The target is an SH3b domain-containing protein: MRTHRALATATVLAATLTVSGITATTASATGAGAAAVTCSGWSHSVEDGRTGAVRASAAPAAVHTGPYGACTTVGTISDGVPIQYDCYVVNDYGNTWTWVHGFGWVFDDYLVGNGAYTHC

The starting antibody Fv, with each chain numbered sequentially: VH: EVKLVESGGGLVQPGGSLRLACATSGFTFSFSSMSWVRQPPGKALEWLGFIRNPDMDGTTEYSASVKGRFTISRDNSQSSLYLQMNTLRAEDSATYYCARDRNGPKNPFDYWGQGTLVTVSA VL: DIVMTQSPSSLAVSAGEKVTMNCKSSQSLSRGSDGSYFLAWYQQKPGQSPKLLIYWASTRASGVPDRFTGSGSGTDFALTISSVQAEDLAVYYCKQNYYPYTFGGGTKLEIK

Predicted complex (target, then binder):
């Protein structure tokens, strides 16, 4: 359950629980000095294969449709749930996010071992 | 050129408070997570905590040694990082550094400020 | 928390000698089969702030001379200076990059 302040560019909305609070908008990268929020189209077919978990202090960790905090939350992962890391990406903020197998994008700092080692 | 400059250090009595600032330039501050690190005279470095970039709503994490007493904040419009230190103790005497911290295992502390000295003395 | 132990606490060598200093973690810093290690080395010269030397155990940061080599795996890591120069006088710290971040106690290098 991670939400971000309006500093993130509004995203293209998949059907969400908070439709009235989020405007469906596709954000574009504009070059140096601007962050763009793109919540779809991120490849994640590479599989690291490591077993992981959400850090207890970060549980429950939000699962997002894309590798940004502003992207729609589609679920959570509780403490003690065994998970598998597939691969990570670096978003336009310089944050790393892991595709958790069978779940979706999770912020690396919330994951044991800081997420996948393998870039998507 | 990346530049970090700490300020606000000084002499303070036990139980007192002090606010440190870290002015930054030469990079897009809002993309970076930032950390505070301290070093007592003649002793090792100790990480104190960090504040995340706005992608993660500026959330913070702290070491056990300062949690509940110290607060990290940032002002992205001024490219500045802050450390509010309350309930200061003699063992908090140290040089305080800010460091650029990229979250995740791929980005270590790549730039540090010159430090500001805090002395907690009766 | 992961405890980082550095040895020796200090050493003195002549210019041109090879030195190795060690860093040991209380649990493995290795993840997966790719050999990535979440360990960095920092150099702190007298009166200066720390400077990043090595990250991911063995990758030199930009501008760091080739004489500095990071190595190791699992829980055992080393920083080697192949031919020590006078400007290498410093305290060297290792740091592990899992949350929460922790530093070793440092190794002080002196040049005779």
């Amino acid at each position: 359950m991670r939400t971000h302040r309006a500093l993130a560019t509004a995203t293209v909305l998949a059907a969400t629980l908070t439709v009235s609070g989020i405007t469906a908008t596709t954000a574009s990268a504009t070059g140096a000095g601007a962050a763009a929020v793109t919540c779809s189209g991120w490849s994640h077919s590479v599989e690291d294969g490591r077993t992981g978990a959400v850090r207890a202090s970060a549980a429950p960790a939000a699962v997002h449709t894309g590798p940004y905090g502003a992207c729609t939350t589609v679920g959570t992962i509780s403490d003690g749930v065994p998970i598998q890391y597939d691969c990570y990406v670096v978003n336009d903020y310089g944050n790393t996010w892991t595709w958790v197998h069978g779940f979706g994008w999770v912020f690396d700092d919330y994951l044991v071992g800081n997420g996948a080692y393998t870039h998507c | 050129e990346v530049k970090l400059v700490e300020s606000g250090g000084g002499l303070v009595q036990p139980g007192g408070s002090l606010r440190l600032a870290c002015a930054t330039s030469g990079f897009t501050f809002s993309f970076s997570s930032m950390s505070w690190v301290r070093q007592p005279p003649g002793k090792a470095l100790e990480w104190l905590g960090f504040i995340r970039n706005p992608d993660m709503d500026g959330t913070t994490e702290y070491s056990a040694s300062v949690k509940g007493r110290f607060t990290i904040s940032r002002d992205n419009s001024q490219s500045s990082l802050y450390l509010q230190m309350n309930t200061l103790r003699a063992e908090d005497s140290a040089t305080y550094y800010c460091a650029r911290d990229r979250n995740g295992p791929k980005n270590p502390f790549d730039y540090w400020g010159q430090g500001t000295l805090v002395t907690v003395s009766a | 928390d992961i405890v980082m132990t550095q040895s020796p606490s200090s050493l003195a060598v002549s210019a041109g000698e090879k030195v190795t200093m060690n860093c040991k973690s209380s649990q493995s810093l290795s993840r997966g089969s790719d050999g990535s290690y979440f360990l960095a080395w920092y150099q702190q010269k007298p009166g200066q702030s720390p400077k990043l030397l090595i990250y991911w155990a063995s990758t030199r940061a930009s501008g760091v001379p080739d004489r500095f080599t990071g190595s190791g795996s699992g829980t055992d890591f080393a920083l080697t200076i192949s031919s020590v120069q006078a400007e290498d006088l410093a305290v060297y710290y290792c740091k592990q990059n899992y949350y929460p971040y922790t530093f070793g106690g440092g190794t002080k290098l002196e040049i005779k």

All structures and binding outcomes described here are computed predictions, with no measurement behind them.

## Step 1: heavy 52

The replacement heavy R52K lowers predicted binding relative to the starting design. Lysine keeps the positive charge in CDR-H2 but gives up arginine's broad guanidinium group. Neither antibody can be placed reliably on the target, so contacts cannot explain the difference.

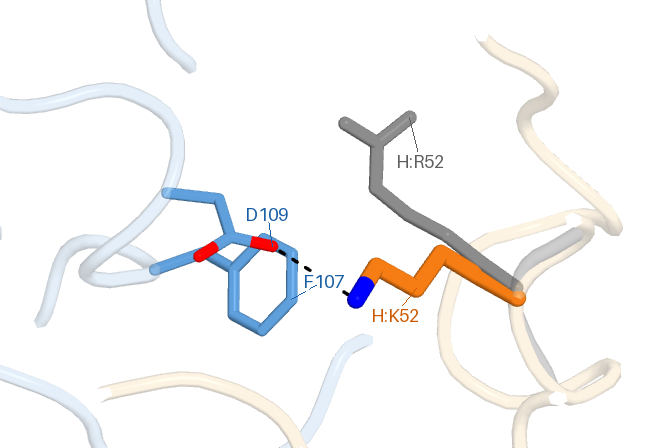
Heavy R52K near target F107 and D109, with the old binder laid onto the new pose, the old side chain gray, the new one orange and target residues blue. Each close-up shows one of several predicted models, with close polar atoms joined by dashes; the description keeps to bonds found in a majority of the models.

## Step 2: heavy 56

The heavy M56R variant is predicted to bind less readily than the starting design. A flexible hydrophobic side chain in CDR-H2 becomes a charged one. The position may prefer nonpolar character, although the binding geometry remains uncertain.

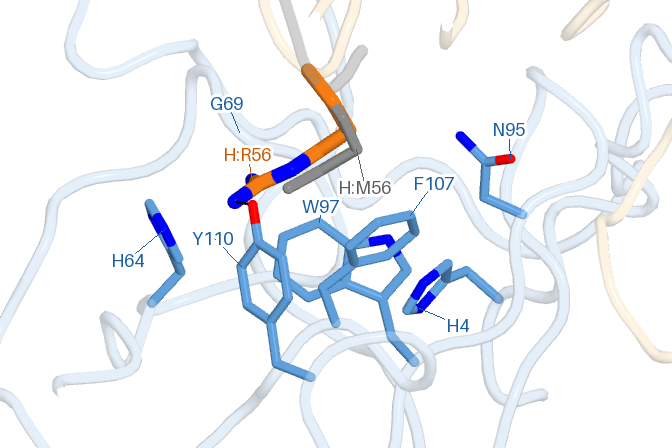
Heavy M56R with target residues including N95, W97, F107 and Y110.

## Step 3: heavy 52 and 106

With heavy R52H + K106F in place, modelled binding is weaker. Rings take the place of basic side chains in CDR-H2 and CDR-H3. No dependable pose emerges to explain the loss, and the starting antibody remains the working design.

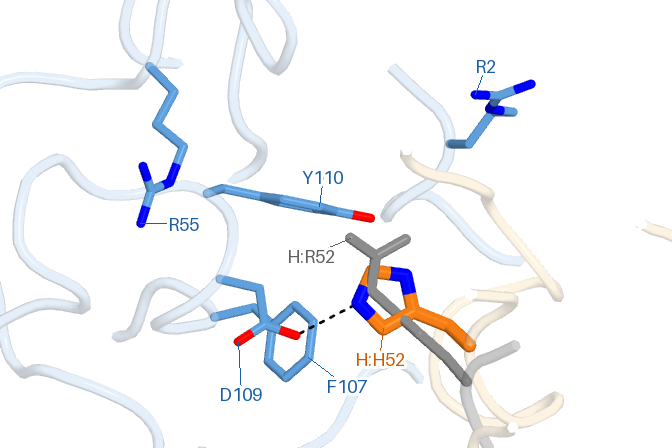
Heavy R52H with target R55, F107, D109 and Y110.

## Step 4: heavy 31

For heavy F31A, predicted binding suffers. Trimming this CDR-H1 ring to a methyl group may remove useful packing surface, but the complex is too poorly defined to confirm that.

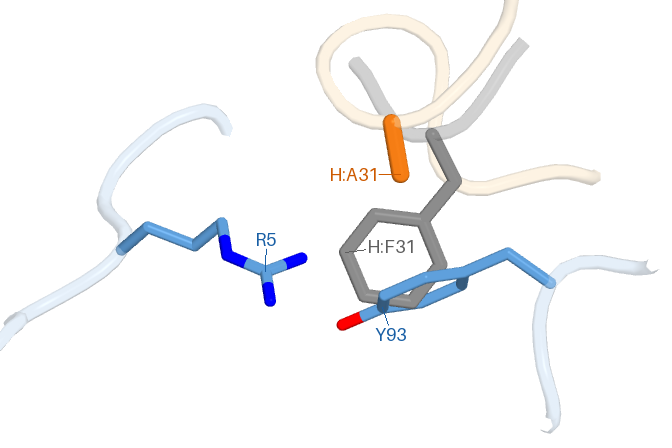
Heavy F31A with target R5 and Y93, the old binder superposed on the new pose.

## Step 5: heavy 103 and 105

Heavy N103P + P105K raises predicted binding, and the antibody now adopts a well-defined pose. In CDR-H3, heavy P103 rests against target G94 and N95. Heavy K105 forms a salt bridge with target D108 and hydrogen bonds to the backbone of target N114 and A116.

Lysine's ammonium group suits a site that combines an acid with backbone carbonyls, whereas proline offers neither a charge nor a donor. Moving the proline may also reshape the loop. This step does not separate the two effects, and both replacements enter the working design.

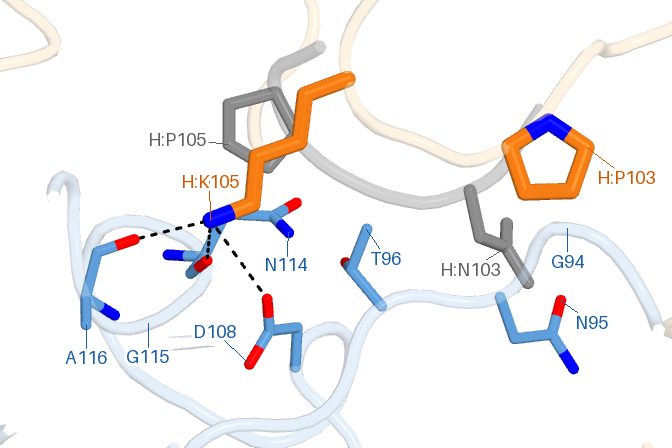
Heavy N103P + P105K with target G94, N95, D108, N114 and A116.

## Step 6: heavy 55 and light 98

The heavy D55V + light Y98L variant is predicted to bind far less readily than the working design, and its placement becomes uncertain. Before the change, heavy D55 in CDR-H2 lies against target Y68 and Y93 and hydrogen-bonds to target N91, N95, W97 and the G69 backbone. Light Y98 in CDR-L3 contacts target G113.

Valine's side chain cannot form hydrogen bonds, which offers a likely explanation, although the light-chain replacement may contribute.

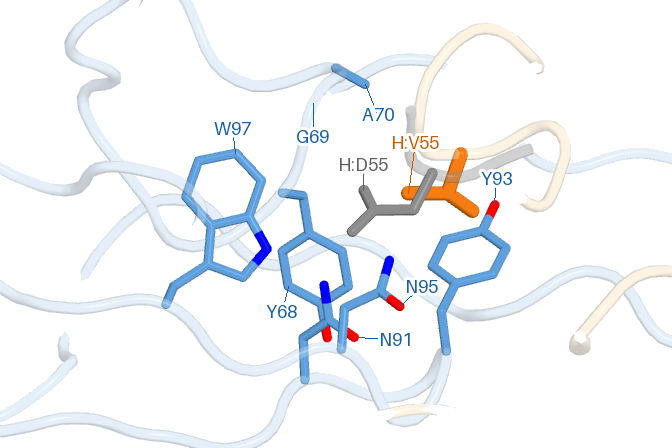
Heavy D55V laid onto the earlier pose, with target Y68, G69, N91, Y93, N95 and W97.

## Step 7: light 99

With light Y99E in place, modelled binding is stronger, and the replacement is kept. This CDR-L3 position packs against target R55 both before and after. An acid plausibly complements the arginine's charge, although no salt bridge appears.

Elsewhere, heavy K105 gains contact with target T96, heavy K106 meets target N114, and the light R31 backbone hydrogen-bonds to target R50. A bond between the backbones of heavy D55 and target G69 is lost.

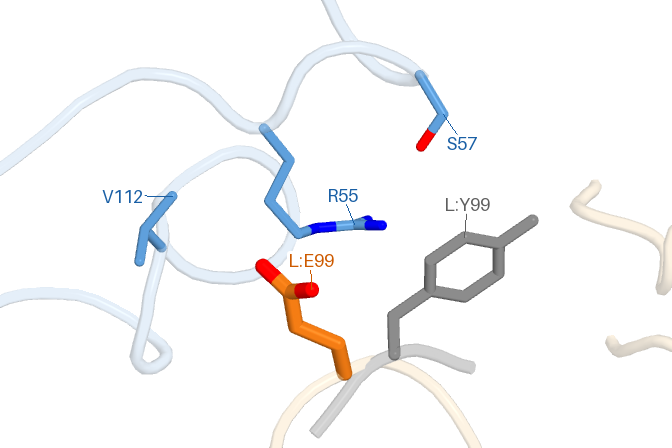
Light Y99E with target R55, S57 and V112.

## Step 8: heavy 105 and light 99

In the case of heavy K105P + light E99Y, predicted binding suffers badly and no reliable pose remains. Both replacements restore starting residues. Proline cannot reproduce the lysine's salt bridge to target D108 or its hydrogen bonds to target N114 and A116.

Light Y99, beside target R55, is compatible with a defined pose in step 5, and this variant differs from that design only at heavy 105. The loss of the pose therefore points to the missing lysine.

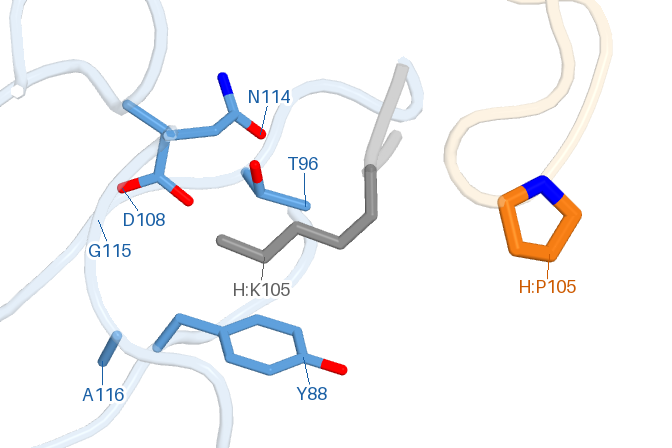
Heavy K105P laid onto the earlier pose, with target Y88, T96, D108, N114 and A116.

## Step 9: heavy 55, 103 and 104, and light 38

Heavy D55F + heavy P103V + heavy G104A + light F38Y sharply lowers predicted binding and leaves the complex ill-defined. Phenylalanine removes the polar group at heavy 55. The CDR-H3 replacements alter a segment where heavy P103 contacts target G94 and N95 and heavy G104 bonds to target G94, backbone to backbone. Light F38 in CDR-L1 only grazes target G113 and N114 beforehand. This step alone cannot apportion the loss.

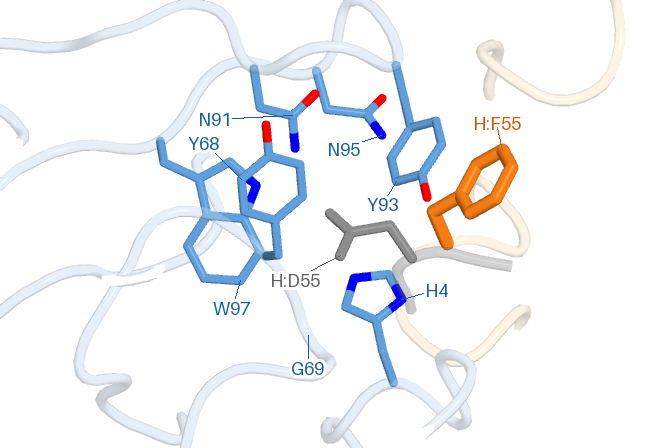
Heavy D55F with target Y68, G69, N91, Y93, N95 and W97.

## Step 10: heavy 55

The variant carrying only heavy D55F is predicted to bind far less readily than the working design, again without a dependable pose. This replacement could thus account for step 9, though that does not show its companions to be harmless. Despite the neighbouring target rings of Y68 and Y93, the site appears to need a small hydrogen-bond acceptor for target N91, N95 and W97.

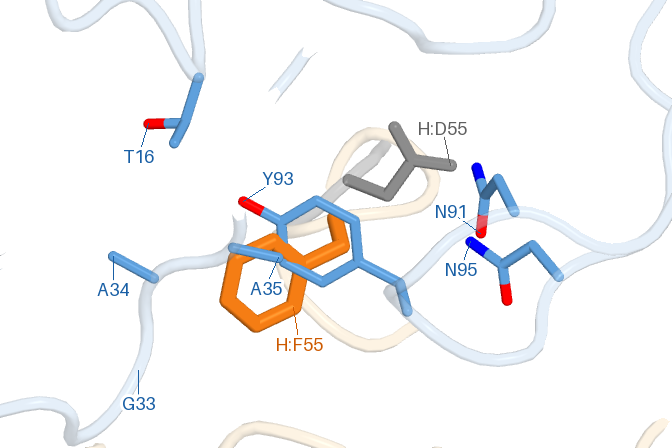
Heavy D55F laid onto the earlier pose, with target G33, A35, N91, Y93 and N95.

## Step 11: heavy 54

With heavy P54I in place, modelled binding is much stronger, and the variant becomes the working design. Proline at this CDR-H2 position only brushes target G33 and Y93, whereas isoleucine packs against Y93. Heavy N53 stops packing on that tyrosine, and light R31 loses its bond to target R50.

A branched hydrocarbon suits an aromatic surface, and removing proline may relax the loop. The contacts alone do not fully explain so large a gain.

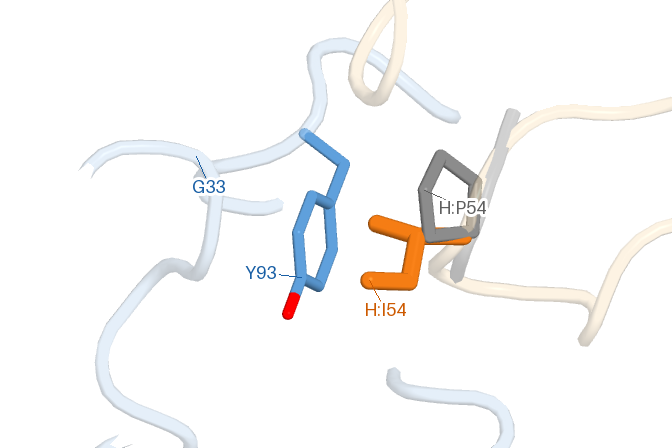
Heavy P54I with target G33 and Y93.

## Step 12: heavy 55, 59 and 106, and light 100

For heavy D55N + heavy T59K + heavy K106N + light P100S, predicted binding suffers greatly and the pose becomes unreliable. In the working design, heavy T59 scarcely reaches target Y110, heavy K106 has no persistent contact, and light P100 packs against target R55.

Asparagine preserves the size of heavy D55 but removes its charge and exchanges an acceptor for a donor, which may disrupt the hydrogen-bond network. The accompanying replacements prevent a firm assignment.

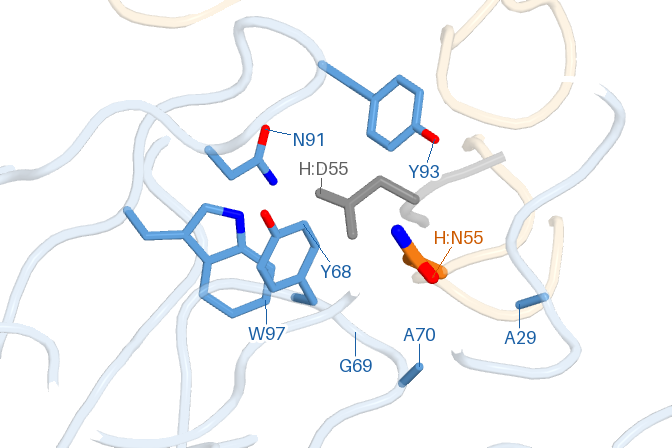
Heavy D55N with target Y68, G69, N91, Y93 and W97.

## Step 13: heavy 31 and 53, and light 32 and 34

Heavy F31Y + heavy N53S + light G32D + light D34N lowers predicted binding by a large margin, and the pose shifts. Heavy F31 contacts target G33, A34, A35 and Y93, while tyrosine retains only Y93. The hydrogen bond from heavy N53 to target N95 gives way to a glancing contact, perhaps because serine is shorter.

In CDR-L1, light D32 packs against target Y117 more fully than glycine, while light N34 loses a marginal contact there. Packing also disappears between heavy K105 and target Y88, and between light Y98 and target G113. No single cause is isolated, and none of the replacements is kept.

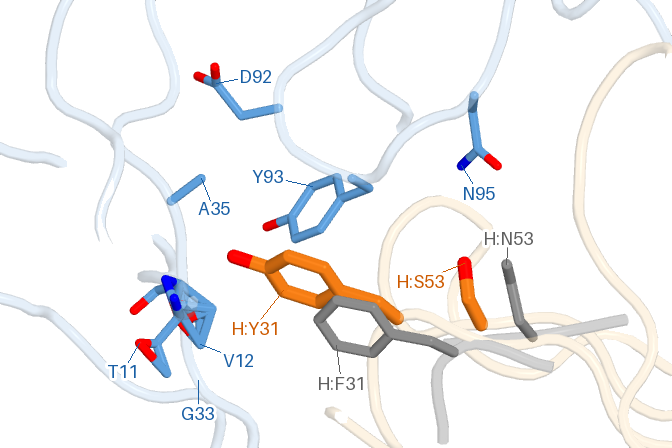
Heavy F31Y + N53S with target G33, A35, D92, Y93 and N95.

## Step 14: heavy 59, and light 30, 38 and 99

The heavy T59W + light S30F + light F38Y + light E99D variant is predicted to bind more readily than the working design, and all four replacements are kept. Where threonine only skims target Y110, heavy W59 in CDR-H2 covers target A58, F107 and Y110. Light F30 in CDR-L1 reaches target Y117, where serine has no stable contact, and light Y38 preserves packing against target N114. Light D99 turns a marginal contact with target R55 into a salt bridge.

Heavy E61 gains a hydrogen bond to target S57, as does the light Y98 backbone to target N114. Close like-charge pairings of heavy R52 with target R55 and heavy E61 with target D109 disappear, although heavy F31 loses contact with target G33. Added aromatic packing and better charge matching probably both help, but their shares are unknown.

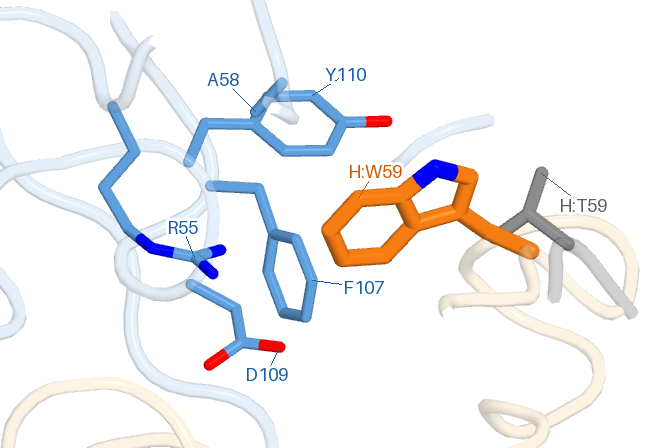
Heavy T59W with target R55, A58, F107, D109 and Y110.

## The resulting design and what the predictions favor

The best design overall is that of step 14: VH: EVKLVESGGGLVQPGGSLRLACATSGFTFSFSSMSWVRQPPGKALEWLGFIRNIDMDGWTEYSASVKGRFTISRDNSQSSLYLQMNTLRAEDSATYYCARDRPGKKNPFDYWGQGTLVTVSA VL: DIVMTQSPSSLAVSAGEKVTMNCKSSQSLFRGSDGSYYLAWYQQKPGQSPKLLIYWASTRASGVPDRFTGSGSGTDFALTISSVQAEDLAVYYCKQNYDPYTFGGGTKLEIK

It carries heavy P54I + T59W + N103P + P105K and light S30F + F38Y + Y99D. Its interface is confidently modelled, and its predicted binding is far better than that of the starting antibody.

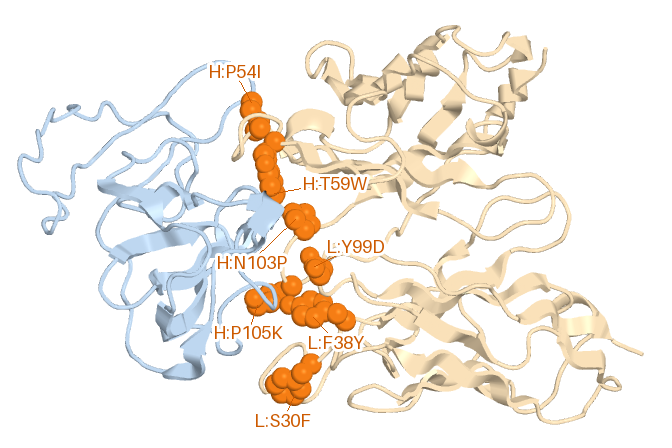
The whole final complex, with the target pale blue, the binder pale orange and side chains that differ from the start shown as orange spheres.

The predictions favor two polar anchors. One is aspartate at heavy 55, hydrogen-bonded to target N91, N95, W97 and the G69 backbone. The other is lysine at heavy 105, paired with target D108 and the N114 and A116 backbone.

Around these, they favor hydrophobic packing: heavy F31 and I54 against target Y93, heavy M56 and W59 over target F107 and Y110, and light F30 against target Y117. Complementary charges complete the interface, with heavy R52 facing target D109, and an acid at light 99 joining framework residue heavy E61 at target R55. Heavy I54 and an acidic light 99 are supported by single replacements, while the new aromatic residues are supported only as a group.

The predictions argue most strongly against a hydrophobic residue at heavy 55 or a return to proline at heavy 105. More tentatively, they disfavor neutralizing heavy D55, trimming heavy F31, shortening heavy N53, replacing heavy R52 or placing a positive charge at heavy 56.